# Nanobody binding at a strand and helix of a HicB family protein

This site on a HicB family protein from Clostridia poses a mixed chemical problem. A strand offers backbone hydrogen-bonding groups and an acidic side chain, while the helix beside it mingles hydrophobic residues with charged ones. A binder has to cover the nonpolar surface without leaving buried polar groups unpaired.

The target sequence, which may be one domain of the protein: MRNVYPVYFTKTEKNILVEVPDFDILTEGRDMNEAIDMARDAIELKCISMEDDKEDIPDPSRITELDISSGTFAEEGETIVSFVDVDSAEYRRKIDTRTVRRNVALPSWLNYEAGYFAHCI

The starting nanobody (VHH): EVQLVESGGGLVQPGGSLTLSCAASGSISGYNVMAWYRQAPGKKRELVAGILRSGMAKYADSVKGRFTISRDNAKNSVYLQMNSLRAEDTAVYYCAVLLAFTPEVAHWGQGTLVTVSS

In silico complex, binder last:
């Protein structure tokens, strides 16, 4: 799956707080580069989890549908909205090229009853 | 490779206190959240508390005011101070690291048992 999602970036004195309203994701970065990377990684991971659980991936909200003042971090600093591109197929390949150790450590990405240990074999 | 090692579990009377500790081996620089989950017998594993690298914390409603999460970024460690313990706090407590506050956990610890019993 490939899409572009709106993301709230709230600049504080020390960091950038991140909220992805379409997925209810909260994270952060030390600077804008890291905040964007964290947003992308978190959305892509969530998409993989939803795909594996056969859940529908939410469509991106239009900016006109968002109420920034109601965001989780709205009072923590100045918030801007920007778009983050995601590619869940590319992210899944990136994970699959990592060592088997990481697959053992990520049970929520596997079917708990059957697939968790079979993938690690 | 990330390994999470919990400690501090045990038997305690109602109203008592425990401190759980968890240390990560390996690099966790790509994981912004350290968290504690718990699983009571016959129940789903649930978030107890989580904390961002910056120190912003979130708590389950059932533990607010009684539990405090903290972290030491230099030691890659997370702590859970549990006060005013109740029988319903009895569970296996798991340390976890995550990219964000979402259900998707990147790495789990093996768990430490907390038993609250009179």
């Amino acid at each position: 799956m490939r899409n572009v999602y709106p993301v709230y970036f709230t600049k504080t004195e020390k960091n950038i707080l991140v909220e992805v309203p379409d997925f209810d994701i909260l994270t952060e970065g030390r600077d804008m580069n890291e905040a964007i990377d964290m947003a992308r990684d978190a959305i892509e991971l969530k998409c993989i989890s939803m795909e594996d659980d056969k859940e529908d991936i939410p469509d991106p909200s239009r900016i006109t549908e968002l109420d920034i003042s109601s965001g989780t971090f709205a009072e923590e600093g100045e918030t801007i909205v920007s778009f983050v591109d995601v590619d869940s197929a590319e992210y899944r390949r990136k994970i699959d090229t990592r060592t088997v150790r990481r697959n053992v450590a990520l049970p929520s990405w596997l079917n708990y009853e059957a697939g968790y240990f079979a993938h690690c074999i | 490779e990330v390994q999470l090692v919990e400690s501090g579990g045990g038997l305690v009377q109602p109203g008592g206190s425990l401190t759980l500790s968890c240390a990560a081996s390996g690099s966790i620089s790509g994981y912004n959240v350290m968290a504690w989950y718990r699983q009571a017998p016959g129940k789903k594993r649930e978030l107890v508390a989580g904390i961002l690298r910056s120190g912003m914390a979130k708590y389950a409603d059932s533990v607010k005011g009684r539990f405090t999460i903290s972290r030491d970024n230099a030691k890659n460690s997370v702590y859970l101070q549990m006060n005013s313990l109740r029988a319903e706090d009895t569970a296996v407590y798991y340390c976890a690291v995550l990219l964000a506050f979402t259900p998707e956990v990147a790495h789990w610890g093996q768990g430490t048992l907390v038993t609250v019993s009179s």

Structures and outcomes alike are computed, inferred from a prediction model's view of the interface rather than measured. Numbering is sequential along each chain and follows no antibody scheme. Each round makes one or two swaps in the parent, the best nanobody so far, and is compared with it.

## The CDR loops along the target strand

Round 1 makes the CDR3 swap F101L, which underperforms in silico. Like phenylalanine, leucine pairs its backbone with target L26 and rests against that residue, but the pose shifts and binder M56 picks up target L17. The smaller side chain may cover L26 less well than the ring does.

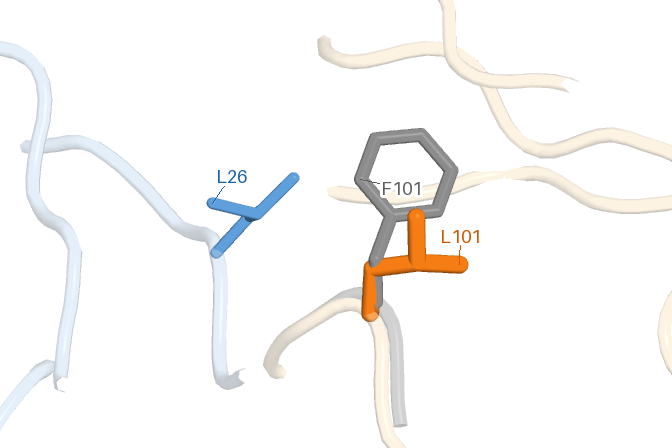
F101L beside target L26, with the old side chain in gray, the new one in orange and the target in blue. The close-ups each come from a single predicted structure, whose polar contacts are dashed; the text counts only contacts that most of the models share.

Round 2 combines Y31F in CDR1 with S54L in CDR2 and comes out behind in the prediction. Binder position 31 has no steady target contact with either ring. S54 hydrogen bonds to target E28 through both backbone and side chain, whereas L54 lies against target N15 instead. That makes S54L the likelier cause, though this round does not separate the swaps.

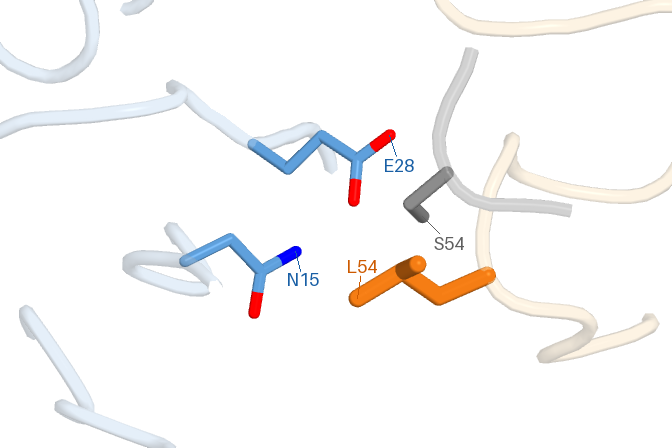
S54L with target N15 and E28.

In round 3, L52V makes the nanobody far less likely to bind, by the model. The parent's L52, in CDR2, lies across target T27 and E28, and the variant cannot be placed reliably. Valine is shorter and branches closer to the backbone, so it may fail to span this stretch of strand.

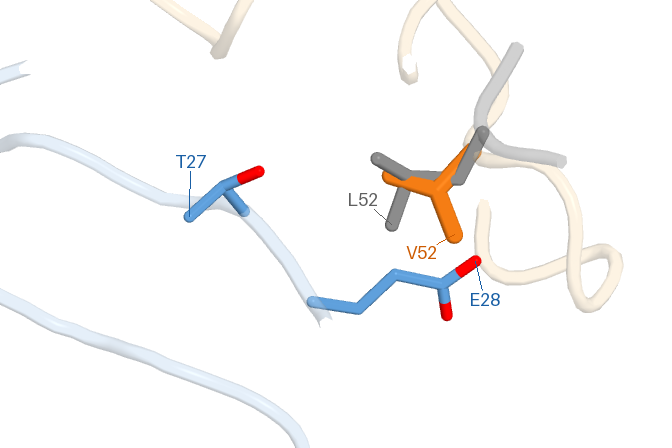
L52V with target T27 and E28.

Round 4 pairs A100L with F101V in CDR3 and underperforms badly in silico. In the parent, A100 sits against target T27 and F101 pairs with target L26; the variant yields no dependable complex. Crowding at position 100, loss of the ring at 101, or both could be responsible.

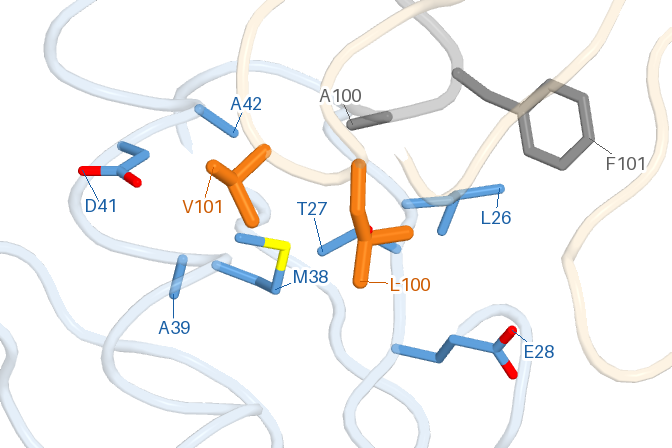
A100L and F101V laid onto the parent's pose, with target L26, T27, E28, M38, D41 and A42.

Round 5, N32S with L52I, is predicted to destabilize the complex. N32 in CDR1 hydrogen bonds to target T27 and the backbone of target E28, while serine engages only E28. Isoleucine at binder position 52 likewise keeps E28 and loses T27. The pose shifts and binder R53 gains salt bridges to target E28 and E34, which apparently do not make up for the looser hold on T27.

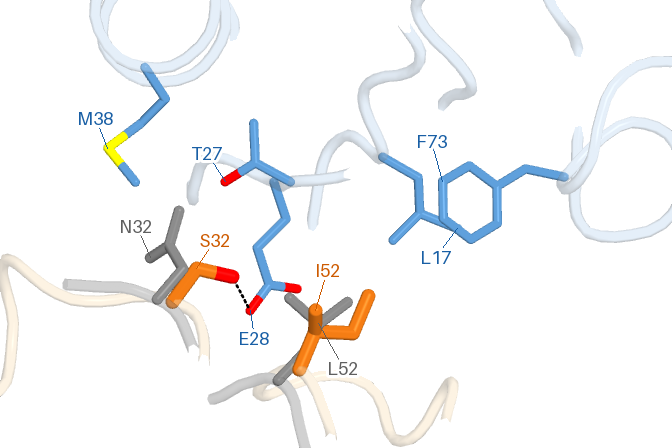
N32S and L52I among target L17, T27, E28, M38 and F73.

## The CDR1 rim and CDR2 around target E28

Round 6 introduces G30R in CDR1 and comes out ahead in the prediction. Glycine and arginine both only graze target M38, so direct contacts do not explain the gain, although the pose does shift. G30R is carried forward into the new parent.

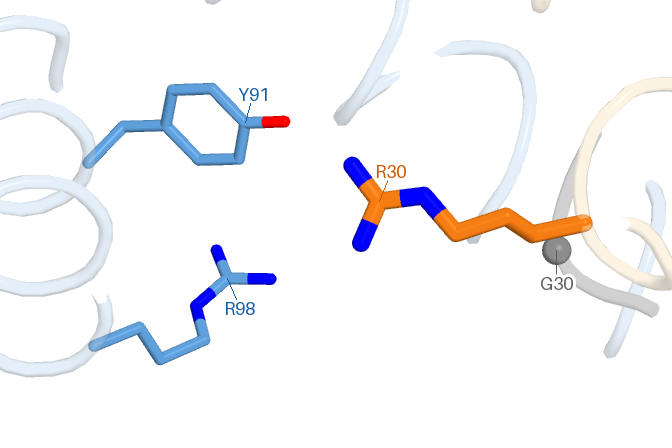
G30R with target Y91 and R98.

With R53S, round 7 falls far behind in the prediction. Serine keeps the backbone hydrogen bond that this CDR2 position makes to target E28 and adds one from its side chain, in a shifted pose. The contacts do not account for the loss, and they show that an extra hydrogen bond need not improve a design.

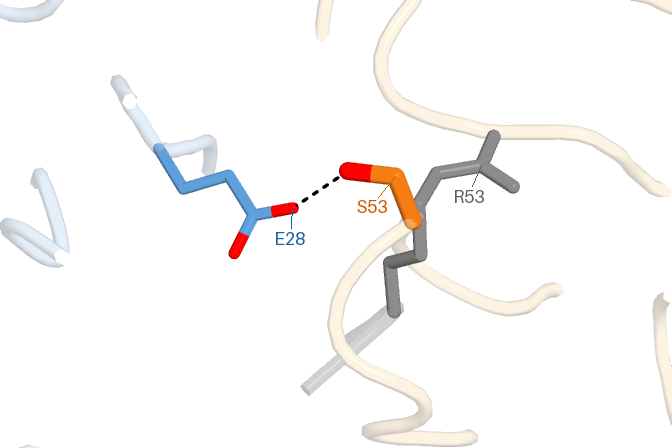
R53S beside target E28.

Round 8 tries S54F, which performs about level with the parent in silico. Serine's hydrogen bonds to target N15 and E28 give way to a ring lying against target N15, E28 and R30. The broader contact plausibly offsets the lost polar bonds. The parent keeps S54.

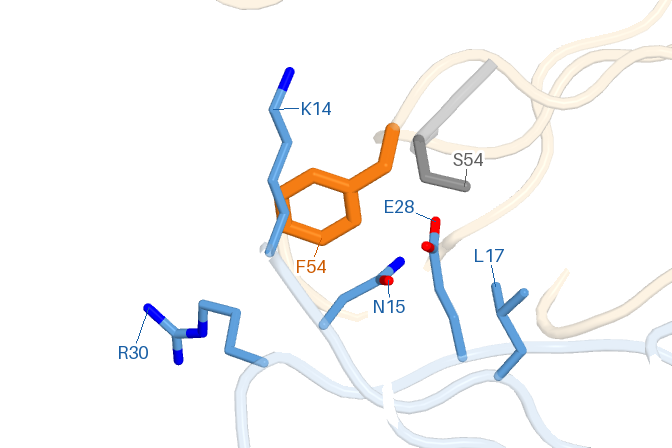
S54F with target K14, N15, L17, E28 and R30.

Round 9 tests S54L alone, and the variant is less likely to bind, by the model. Leucine keeps the backbone bond to target E28 and touches target K14, N15 and E28, but the side-chain hydrogen bonds go and the pose shifts. A branched aliphatic group seems to compensate for that loss less well than a flat ring.

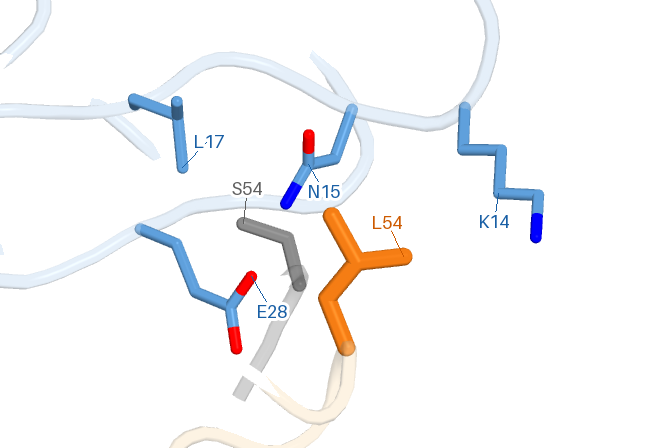
S54L with target K14, N15, L17 and E28.

## CDR3 and its neighbours between strand and helix

Round 10 joins S54K to L99F and is predicted to destabilize the complex severely. In the parent, L99 of CDR3 links both parts of the site, bonding through its backbone to target T27 while resting on target M38 and D41 in the helix. The variant has no trustworthy pose. A ring may be too bulky there, but lysine also replaces the serine that bonds to target N15 and E28, so the cause is unresolved.

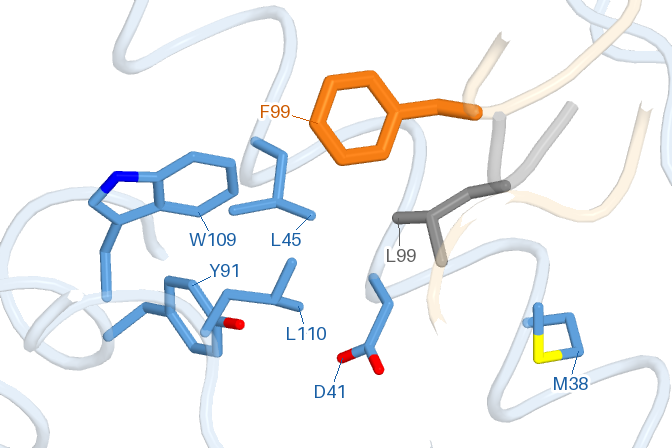
L99F with target M38, D41, L45, Y91, W109 and L110.

Round 11 makes the binder swaps R30N and L99D, and it underperforms by a wide margin in silico. The model finds no convincing arrangement of the chains. Aspartate would replace leucine's nonpolar contact with a negative charge near target D41, a plausible penalty. The round also removes the arginine favored in round 6, so L99D cannot take all the blame.

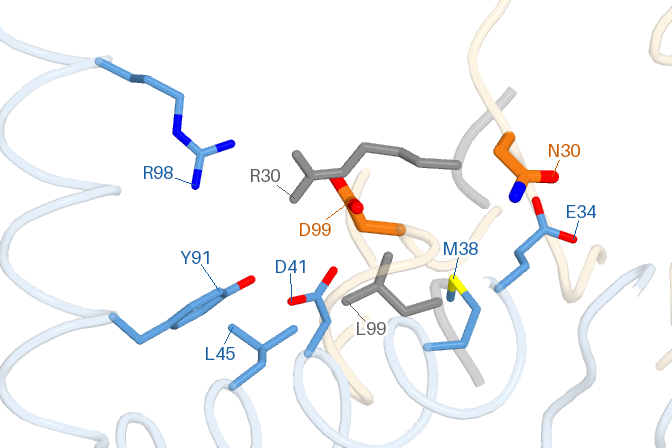
L99D and R30N laid onto the parent's pose, with target E34, M38, D41, L45, Y91 and R98.

In round 12, T102G strongly outperforms the parent in silico. Threonine only brushes target I25, whereas glycine forms a backbone hydrogen bond to target K46. The pose shifts, bringing binder P103 against target A42 and L45, while binder E104 loses its contact and salt bridge with K46. Glycine's backbone freedom probably lets CDR3 settle against the helix. T102G joins the parent.

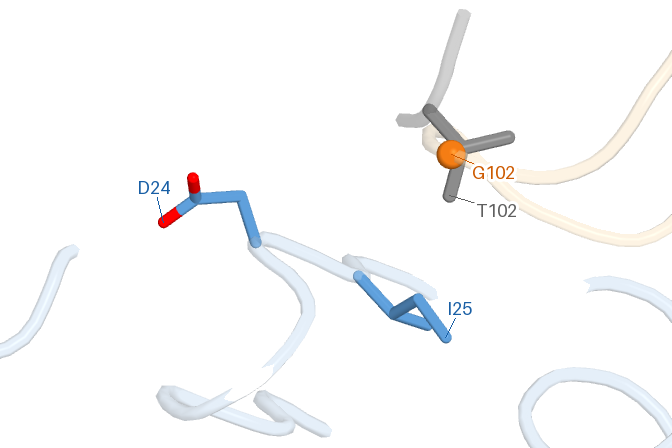
T102G with target D24 and I25.

Round 13 tries A100K, which leaves the nanobody much less likely to bind, by the model. Alanine's methyl group fits against target T27, and with lysine no reliable pose emerges. This single swap suggests that the position has little room for a long, charged side chain.

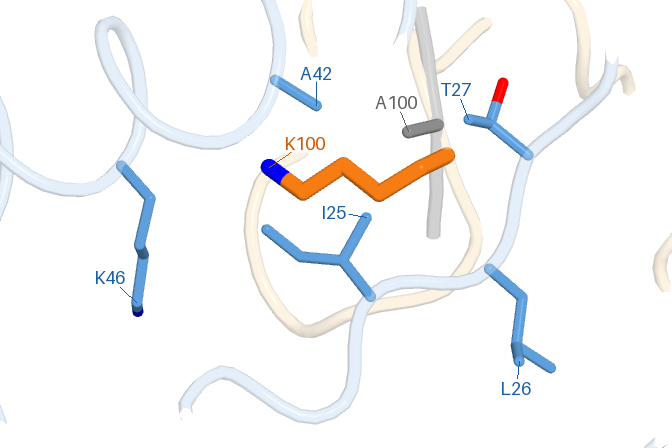
A100K with target I25, L26, T27, A42 and K46.

Round 14 combines A100V and A106D in CDR3 and comes out far behind in the prediction. The variant cannot be placed with any certainty. Binder A106 has no steady target contact, so crowding where A100 meets target T27 is the simpler reading and agrees with rounds 4 and 13. An effect of aspartate on the loop remains possible.

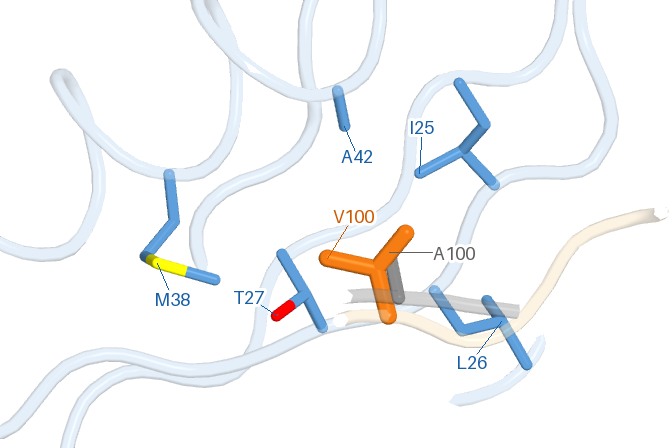
A100V with target I25, L26, T27, M38 and A42.

Round 15 brings S54F together with F101V and underperforms sharply in silico. F54 loses serine's side-chain bond to target E28, keeps the backbone bond and contacts target K14, N15, E28 and R30. V101 retains the pairing and contact with target L26. Elsewhere, binder P103 gains target K46 and binder L99 loses target L45. Since S54F is neutral on an earlier parent, suspicion falls on F101V, though the contacts hardly explain so large a drop.

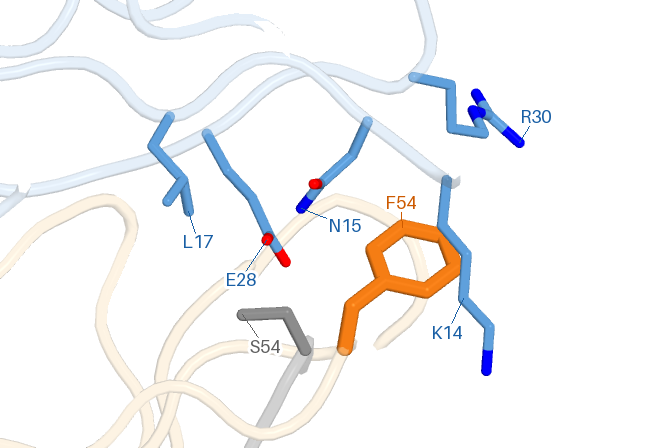
S54F among target K14, N15, L17, E28 and R30.

F101K, in round 16, is predicted to destabilize the complex greatly. The parent's ring lies against target L26, and the lysine variant has no well-defined binding mode. A flexible chain with a charged tip is probably a poor substitute for that broad nonpolar face.

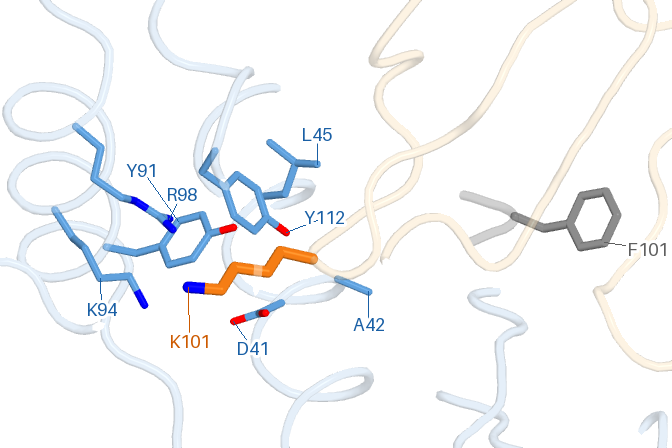
F101K laid onto the parent's pose, with target D41, A42, L45, Y91, K94, R98 and Y112.

## The helix face and the patch around target L26

Round 17 pairs N32K with V105L and roughly ties with the parent in the prediction. Lysine gives up asparagine's hydrogen bonds to the strand, touches target E28 and M38, and forms a salt bridge with target E34, but sits near the like charge of target R30. In CDR3, L105 reaches target L45, where valine has no steady contact. As the pose shifts, binder R30 gains a salt bridge to target D41, while binder M56 and L99 lose target E76 and L45, respectively. Gains and losses seem to cancel, and neither swap is kept.

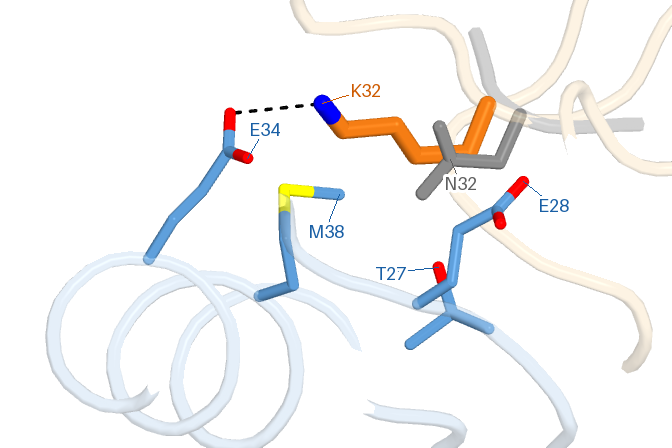
N32K with target T27, E28, E34 and M38.

Round 18 makes M56F in CDR2 and P103V in CDR3, a pair predicted to stabilize the complex. Methionine contacts target F73 and E76, whereas phenylalanine lies against target L26, T72 and F73. Valine keeps proline's contacts with target A42 and L45 and adds target I25, and binder E104 now touches L45 too. Both swaps plausibly improve hydrophobic coverage, so neither can be credited alone. Both pass into the parent.

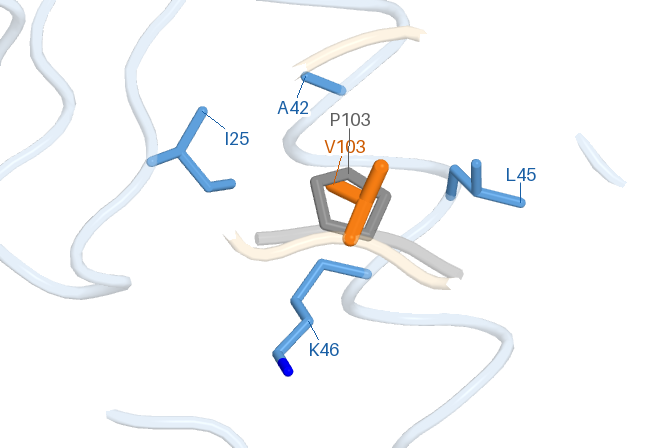
P103V with target I25, A42, L45 and K46.

Round 19 tries F101R, which comes out behind in the prediction. Arginine preserves the backbone pairing and contact with target L26, and binder L52 gains target F73. Its flat guanidinium group may imitate the ring better than lysine can, although the two are tested on different parents. F101 stays.

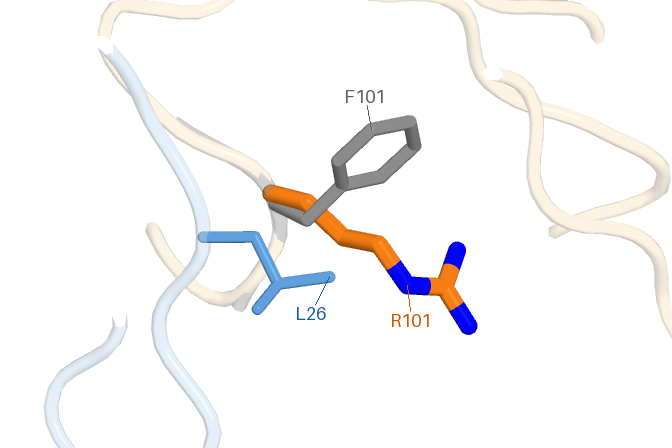
F101R beside target L26.

## The whole interface

The best design overall is the one from round 18, carrying G30R, M56F, T102G and P103V. It far outperforms the starting nanobody in silico, and its interface is predicted with confidence.

Its sequence: EVQLVESGGGLVQPGGSLTLSCAASGSISRYNVMAWYRQAPGKKRELVAGILRSGFAKYADSVKGRFTISRDNAKNSVYLQMNSLRAEDTAVYYCAVLLAFGVEVAHWGQGTLVTVSS

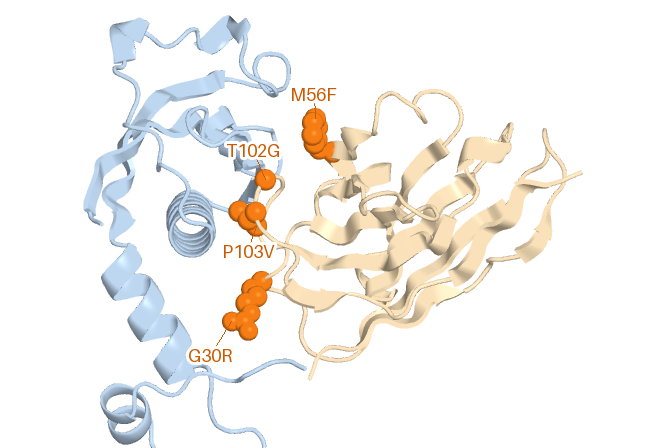
The final complex, with the target in pale blue, the binder in pale orange and the side chains that differ from the start as orange spheres.

The predictions favor a binder that hydrogen bonds along the target strand from L26 to E28. The backbones of binder L99 and F101 engage target T27 and L26, binder N32 bonds to T27 and E28, and binder R53 and S54 converge on E28. Around this network, the preferred binder side chains are leucine at 52, a small alanine at 100 and an aromatic ring at 101. Leucine also appears to suit 99, although it is only replaced in paired swaps. Arginine is favored at binder positions 30 and 53, for reasons the contacts leave open.

Toward the helix, the model prefers glycine at binder position 102, with its backbone bonded to target K46. It also favors valine at 103 together with phenylalanine at 56, which cover the hydrophobic surface around target L45 and F73. Binder position 54 accepts serine or, on one parent, phenylalanine, but does less well with leucine.

By the same predictions, the changes to avoid are shortening binder L52, replacing R53 with serine, enlarging A100, and trading F101 for an aliphatic or positively charged residue. Aromatic or acidic side chains at 99 are suspect as well.